Student: The target is a tail fiber assembly protein from Gilliamella apicola.

Target sequence: MYSIETGGETILQEVGEIPDGFTELKPASEFDSWDGKKWQFDKNKQHQYEVNQALTKKNQFIAEATSQLSYLQDAVDSQIASEQEAQLLIEWKKYRVLINRIDIELAPNIEWPNQPK

Starting binder: MSFSSSSDDIDDFELFLFFAFALAAIDDIRNDGKGGGDDDDIQDALDEMYVALLDAAEKFLKRRKKKS

In silico complex, binder last:
Amino acid sequence: MYSIETGGETILQEVGEIPDGFTELKPASEFDSWDGKKWQFDKNKQHQYEVNQALTKKNQFIAEATSQLSYLQDAVDSQIASEQEAQLLIEWKKYRVLINRIDIELAPNIEWPNQPK
Amino acid sequence: MSFSSSSDDIDDFELFLFFAFALAAIDDIRNDGKGGGDDDDIQDALDEMYVALLDAAEKFLKRRKKKS
């Protein structure tokens, strides 16, 4: 038996009528929603999954950029930065601006900027 | 003297430090505005200044690279 709310499988202990909120029909994907008679593919569930994946990726890229910028800024502030490190500081600052501007609601059609290096 | 004939290298790096300091100062101003409210126009202007300064710093570094 499958919950029409979650799509999750449940084993019923009693023989008889199917309880309200359950069906014998298996969802075809994790993105299916129950329409009262059958599982239908739900584009909104798929889109929300893609948005959540994009948000995780955006946060990971921001965290990496912030870590790189902290190191590079320290080198510049201490006046020991090489010319390459000075260039990387500017490139990582530009990269972080571009990542922050990404609209994750446009997932999966996102062009992620290339990381500096 | 270690750089007696090449004072341009010191001047160029001092100018880059000025860019780095200006960028940090603008970042501080942008972050102070975060707690104040819904002034999107001011934040947009500060963001545009930050990007413009980044573009200037990049062009400056590219010019130094051609010297080497």

All structures and binding effects here are computed, not measured.

The first candidate is L61H, replacing a binder leucine that rests against target Q87. What happens?

Tutor: Predicted binding is reduced, and the binder has no reliable placement. A polar ring may fit there less well than an aliphatic chain.

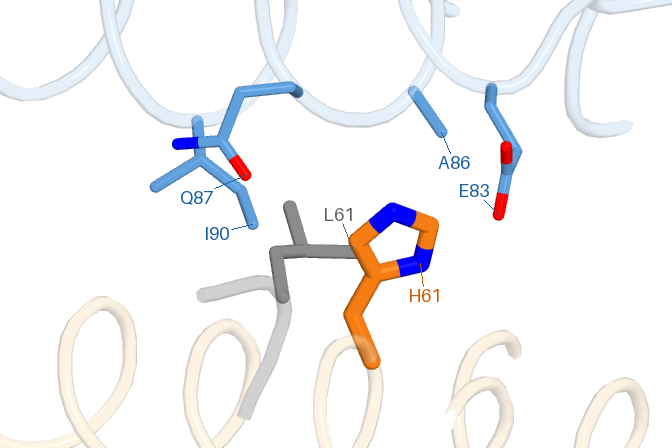
L61H near target E83, A86, Q87 and I90, with the old side chain gray, the new one orange and target residues blue. Each close-up shows one of several predicted models, with close polar atoms joined by dashes; some don't hold up in repeat predictions, and the text doesn't count them.

Student: Binder L54, in helix 2, nestles against target I90, K93 and K94. What about L54R?

Tutor: Computed binding goes down, leaving the pose uncertain. Arginine probably suffers from bringing positive charge beside two lysines.

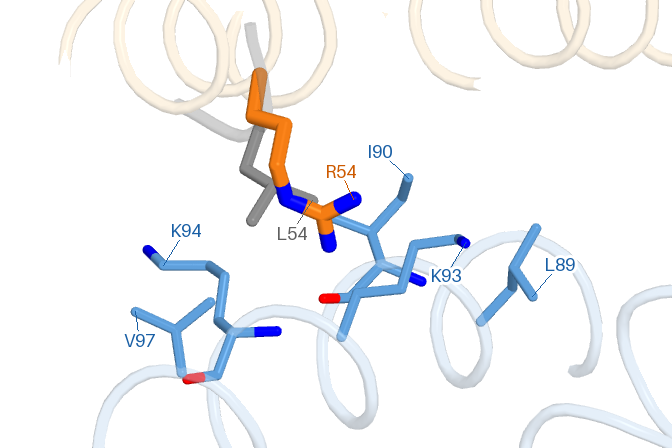
L54R laid onto the earlier pose, near target I90, K93 and K94.

Student: Next come L17F, Y50G and L54I. L17 contacts target Q79, Y50 meets target V97, and L54 occupies the patch just described.

Tutor: The predicted effect is negative, with no dependable pose. Glycine removes a ring and can loosen a helix, but any of the three edits could be responsible.

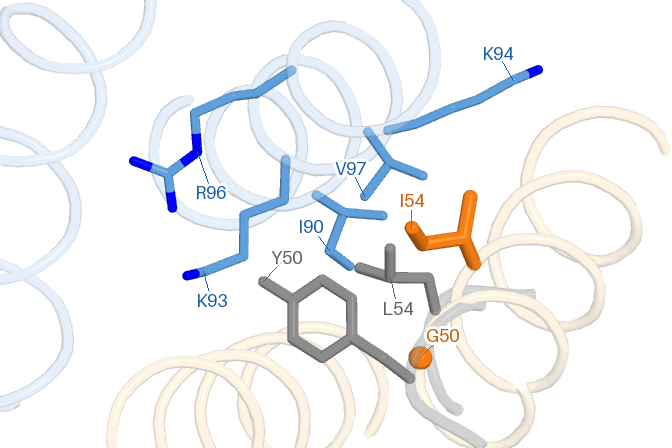
L54I and Y50G near target I90, K93, K94 and V97.

Student: And L54A alone, shortening that same leucine?

Tutor: It is predicted to diminish binding, and no clear pose emerges. Alanine adds no charge, suggesting that leucine's nonpolar bulk itself matters.

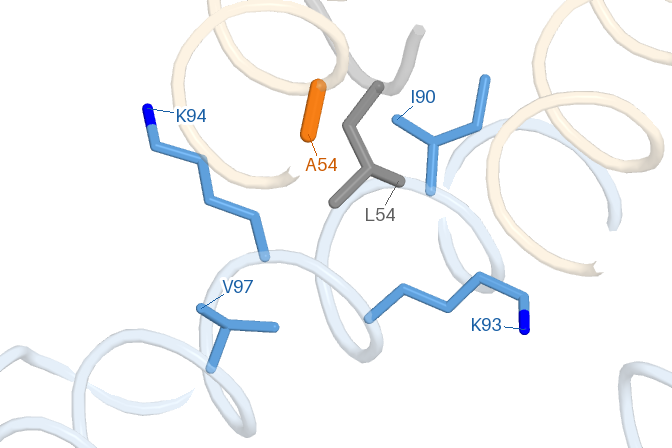
L54A near target I90, K93, K94 and V97.

Student: Binder R64 leans on target E83 and forms a salt bridge with it. What does R64Q do?

Tutor: Predicted binding is essentially unchanged. Glutamine makes no lasting contact, so the bridge seems dispensable here. The starting design remains the current lead.

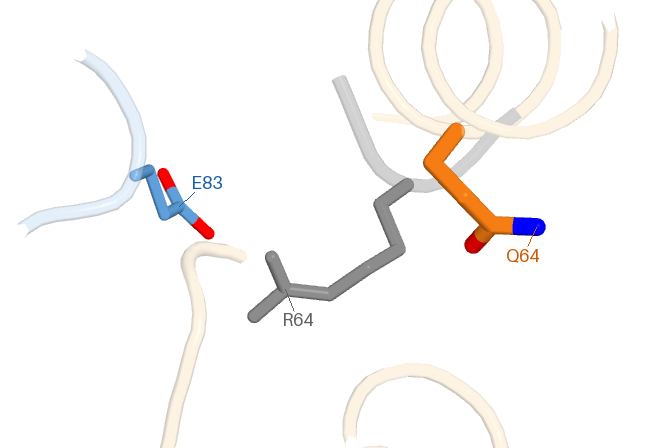
R64Q beside target E83.

Student: What about F16Y, L17V and Y50K? F16 covers target V76, A86 and I90, while the others meet target Q79 and V97, respectively.

Tutor: The set is predicted to be deleterious, and the binder's placement becomes unclear. Adding polar groups against nonpolar surface may be the cost.

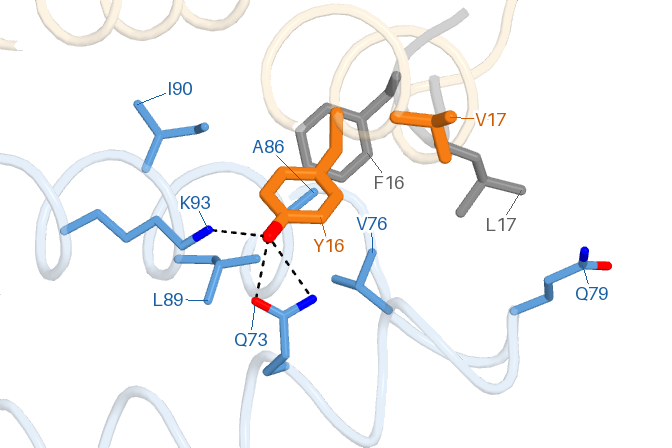
F16Y and L17V near target V76, Q79, A86 and I90.

Student: Binder A20, in helix 1, only grazes target Q73, V76 and L89. How does A20G fare?

Tutor: Predicted binding is improved, making this the current lead. Glycine has no stable contact itself, but binder D44 gains a salt bridge to target R101, and binder E58 reaches target Q87 and I90. Binder F16 loses target V76, and binder A57 loses target I90. Removing the methyl may let the helices settle differently.

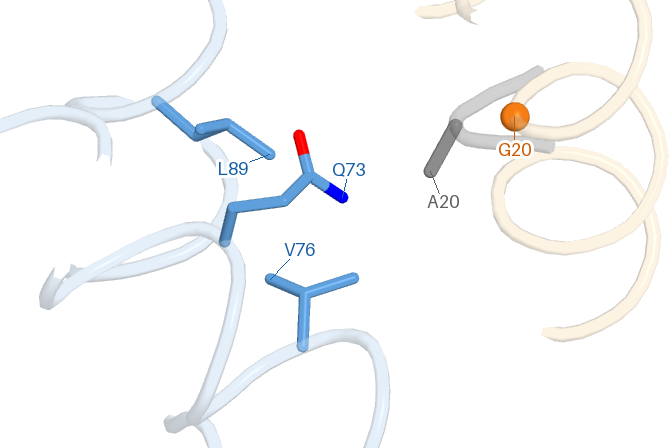
A20G near target Q73, V76 and L89.

Student: Next are F3P, D47N and R64M. F3 lies in a loop without lasting contact, D47 touches target V97 and pairs with R101, and R64 pairs with target E83.

Tutor: Computed binding goes down. Both salt bridges vanish and proline makes no contact, though binder F16 regains target V76. Since R64Q was neutral, D47N is a plausible but unproven cause.

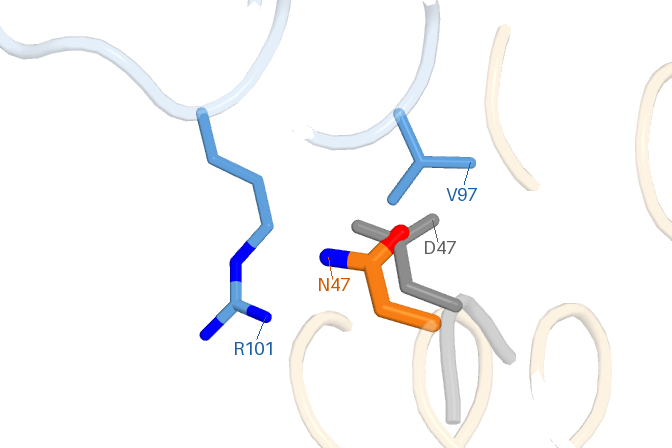
D47N near target V97 and R101.

Student: What about F16L, A24G and V51D? F16 sits on target A86 and I90, A24 has no regular partner, and V51 brushes target V97.

Tutor: Predicted binding is greatly improved, and all three edits enter the current lead. The pose shifts, and binder D51 takes over target R101 from binder D44 and D47. L16 and G24 touch only lightly, but binder F13 now meets target S82 and E83, and binder F19 meets target I90. Both charge pairing and repacking may contribute, so no single edit earns the credit.

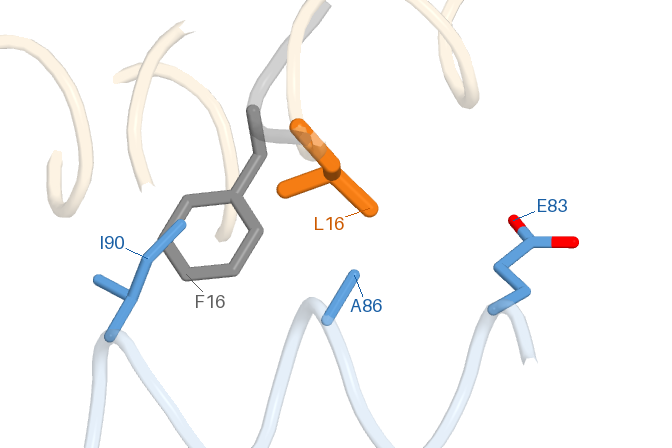
F16L near target E83, A86 and I90, with the old binder laid onto the new pose.

Student: Binder D55 now lacks a consistent partner. Does D55N matter?

Tutor: It is predicted to be neutral and is not kept. Asparagine hydrogen-bonds to target K94, perhaps gaining little over bonding to water.

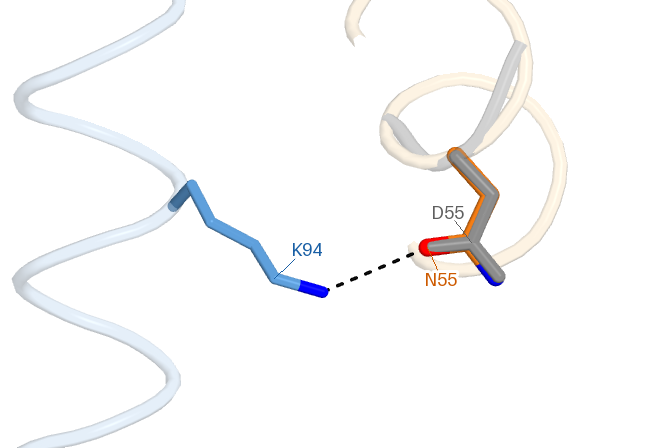
D55N beside target K94.

Student: Then L23Y, D51E and L61Q? L23 lies against target K93, D51 pairs with target R101, and L61 covers target Q87 and I90.

Tutor: Computed binding falls sharply, with no trustworthy pose. Making two leucine sites more polar may spoil their packing, and glutamate changes the acid's reach.

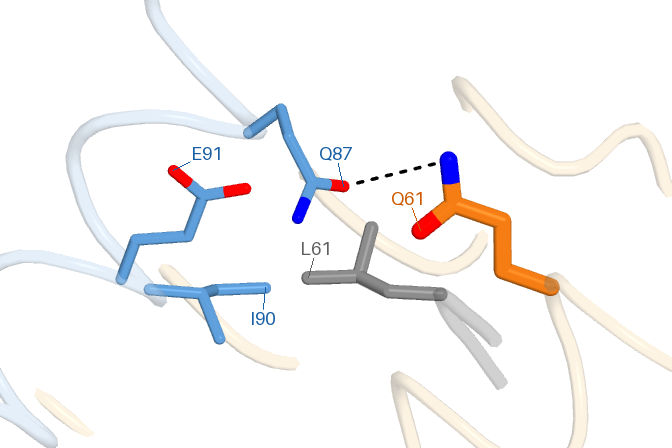
L61Q near target Q87, I90 and E91.

Student: Consider G20N, Y50S and R64V. G20's backbone hydrogen-bonds to target Q73, Y50 skims target K93, R96 and V97, and R64 bridges to target E83.

Tutor: The predicted effect is strongly negative. N20 contacts target A86, L89, I90 and K93, but S50 touches nothing steadily. The E83 bridge disappears, as does one between binder D27 and target R96. A side chain at position 20 may disturb the fit despite adding contacts.

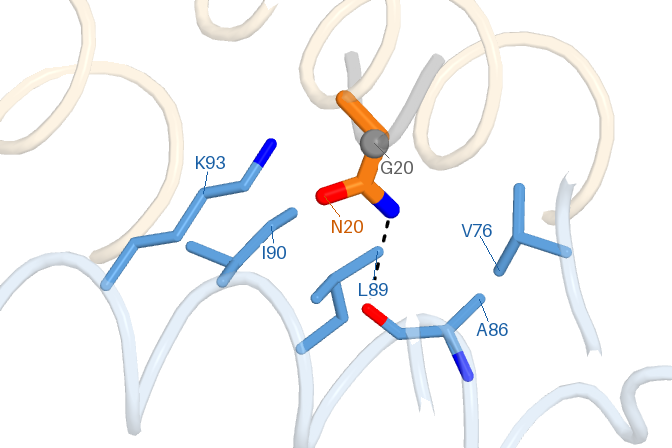
G20N near target A86, L89, I90 and K93.

Student: What of F13E, L23F and E58D? F13 rests on target S82 and E83, L23 on target K93, and E58 pairs with target K94.

Tutor: Predicted binding is greatly reduced, and the pose is unresolved. Repulsion between binder E13 and target E83 is one possibility, and crowding by F23 another.

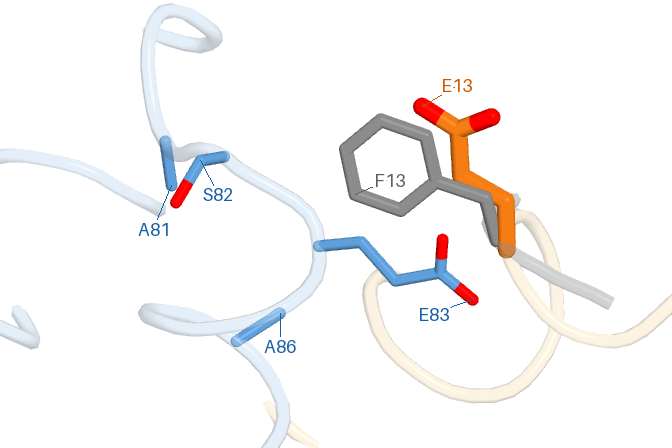
F13E near target A81, S82, E83 and A86.

Student: Binder D27 forms salt bridges with target K93 and R96. And D27Y?

Tutor: Computed binding stays about level, so the current lead stands. Tyrosine lies against target R96, perhaps offsetting the lost bridges, while binder F19 loses target I90.

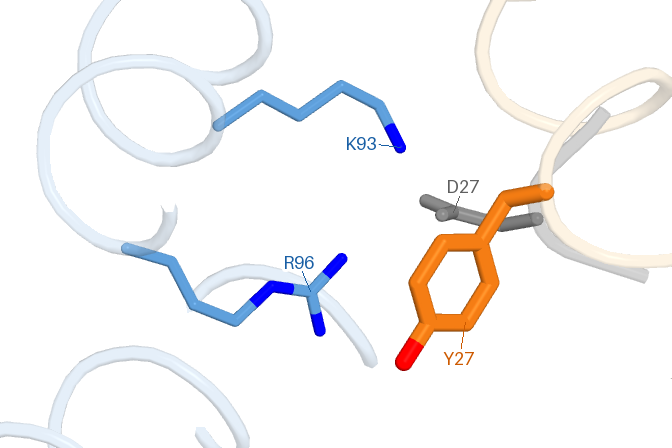
D27Y beside target K93 and R96.

Student: Next are E58D, L61I and S68Q. E58 pairs with target K94, L61 covers target Q87 and I90, and S68 is at the free end.

Tutor: They are predicted to boost binding and join the current lead. D58 still touches target K94, without the salt bridge. I61 adds target E91, binder L16 gains target Q87, and Q68 stays free. Better packing may explain it, though no edit is isolated.

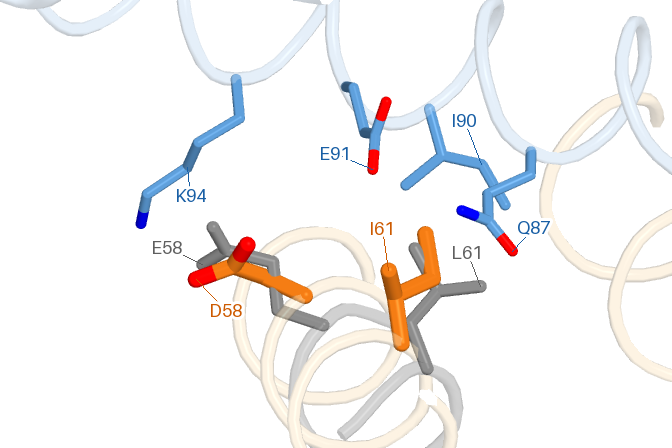
L61I and E58D near target Q87, I90, E91 and K94.

Student: How about F13L, L16F and R64K? F13 contacts target S82 and E83, L16 meets target Q87, and R64 bonds to target E83 and Q87.

Tutor: Predicted binding is reduced. F16 spreads across target E83, Q87 and I90, but L13 and K64 keep only target E83, and binder K62 approaches the like-charged target K94. Those costs may outweigh the added packing.

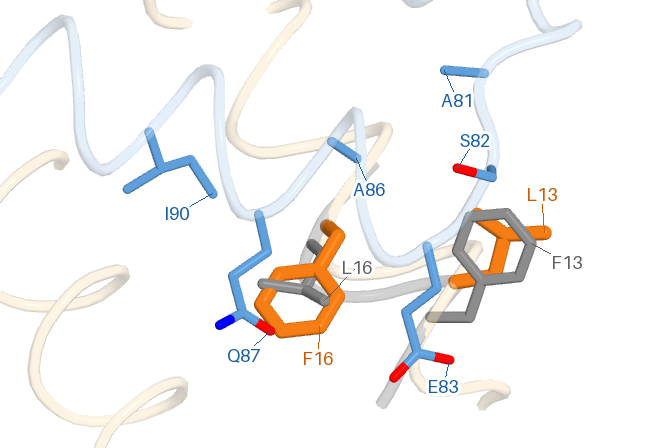
L16F and F13L near target S82, E83, Q87 and I90.

Student: And F19L, L23I and L54F? F19 rests on target I90, L23 on target K93, and L54 on target K93, K94 and V97.

Tutor: Computed binding drops steeply. I23 and F54 keep their partners, but L19 hardly reaches target I90, and binder A57 loses it. Binder G20 and D27 lose their bonds to target Q73 and K93, respectively. Although other contacts form, shape seems to matter beyond being nonpolar.

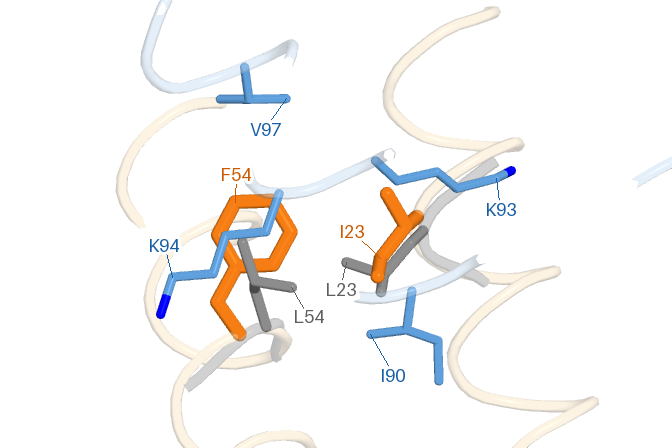
L54F and L23I near target K93, K94 and V97, with the old binder laid onto the new pose.

Student: Binder F21 lightly brushes target V76 and D77. What does F21R give?

Tutor: Predicted binding is about unchanged, and the edit is not kept. Arginine only grazes target Q73, V76 and D77, forming no salt bridge, so the position seems peripheral.

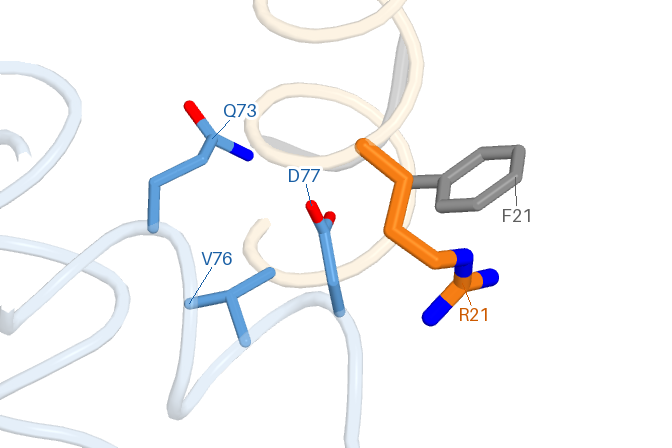
F21R near target Q73, V76 and D77.

Student: What about L16V, F21Y and L54F? L16 meets target Q87, F21 skims target V76 and D77, and L54 covers target K93, K94 and V97.

Tutor: This candidate is predicted to be strongly deleterious, with no credible pose. Both candidates containing L54F fare badly, hinting that the ring fits poorly, although it never appears alone.

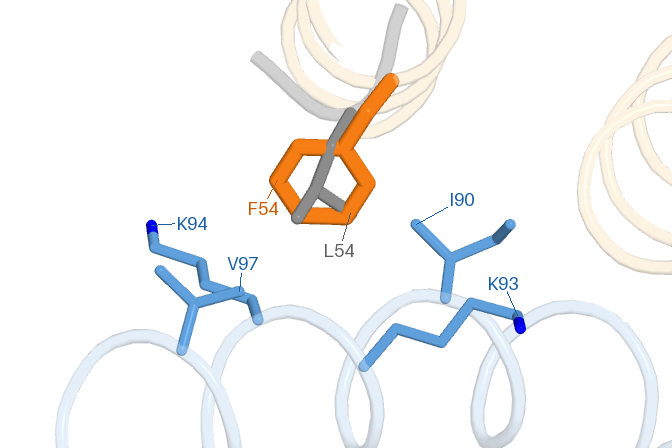
L54F near target I90, K93, K94 and V97.

Student: Which design comes out best overall?

Tutor: The current lead, carrying F16L, A20G, A24G, V51D, E58D, L61I and S68Q. Its predicted binding is greatly improved over the start, and its interface is modelled confidently.

Final sequence: MSFSSSSDDIDDFELLLFFGFALGAIDDIRNDGKGGGDDDDIQDALDEMYDALLDAADKFIKRRKKKQ

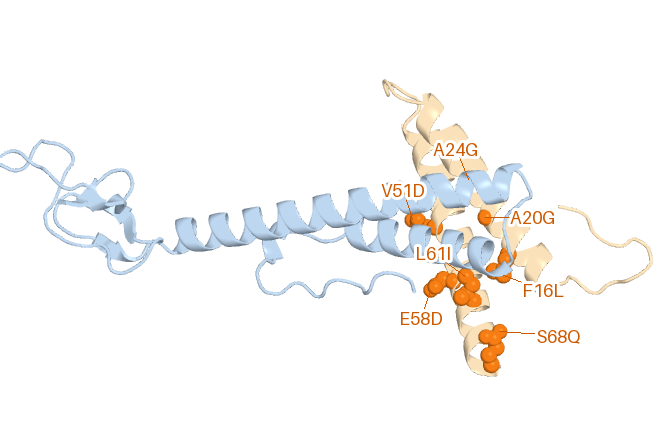
The final complex, with the target pale blue, the binder pale orange and side chains that differ from the start as orange spheres.

Student: So what does this target want from a binder?

Tutor: The predictions favor well-fitted nonpolar side chains along the target helix from Q87 to V97. On the binder, that means leucine at 54, leucine or isoleucine at 61 and, judging from combined edits, L16, F19 and L23, with F13 against target S82 and E83. They also favor glycine at binder position 20 and an aspartate, here D51, within reach of target R101. Binder positions 21, 27, 55 and 64 each tolerate the single edit tried.

They argue against shrinking, enlarging or charging binder position 54 and against polar residues at 61. Less certainly, they disfavor bulk at 20 and an acid at 13, beside target E83.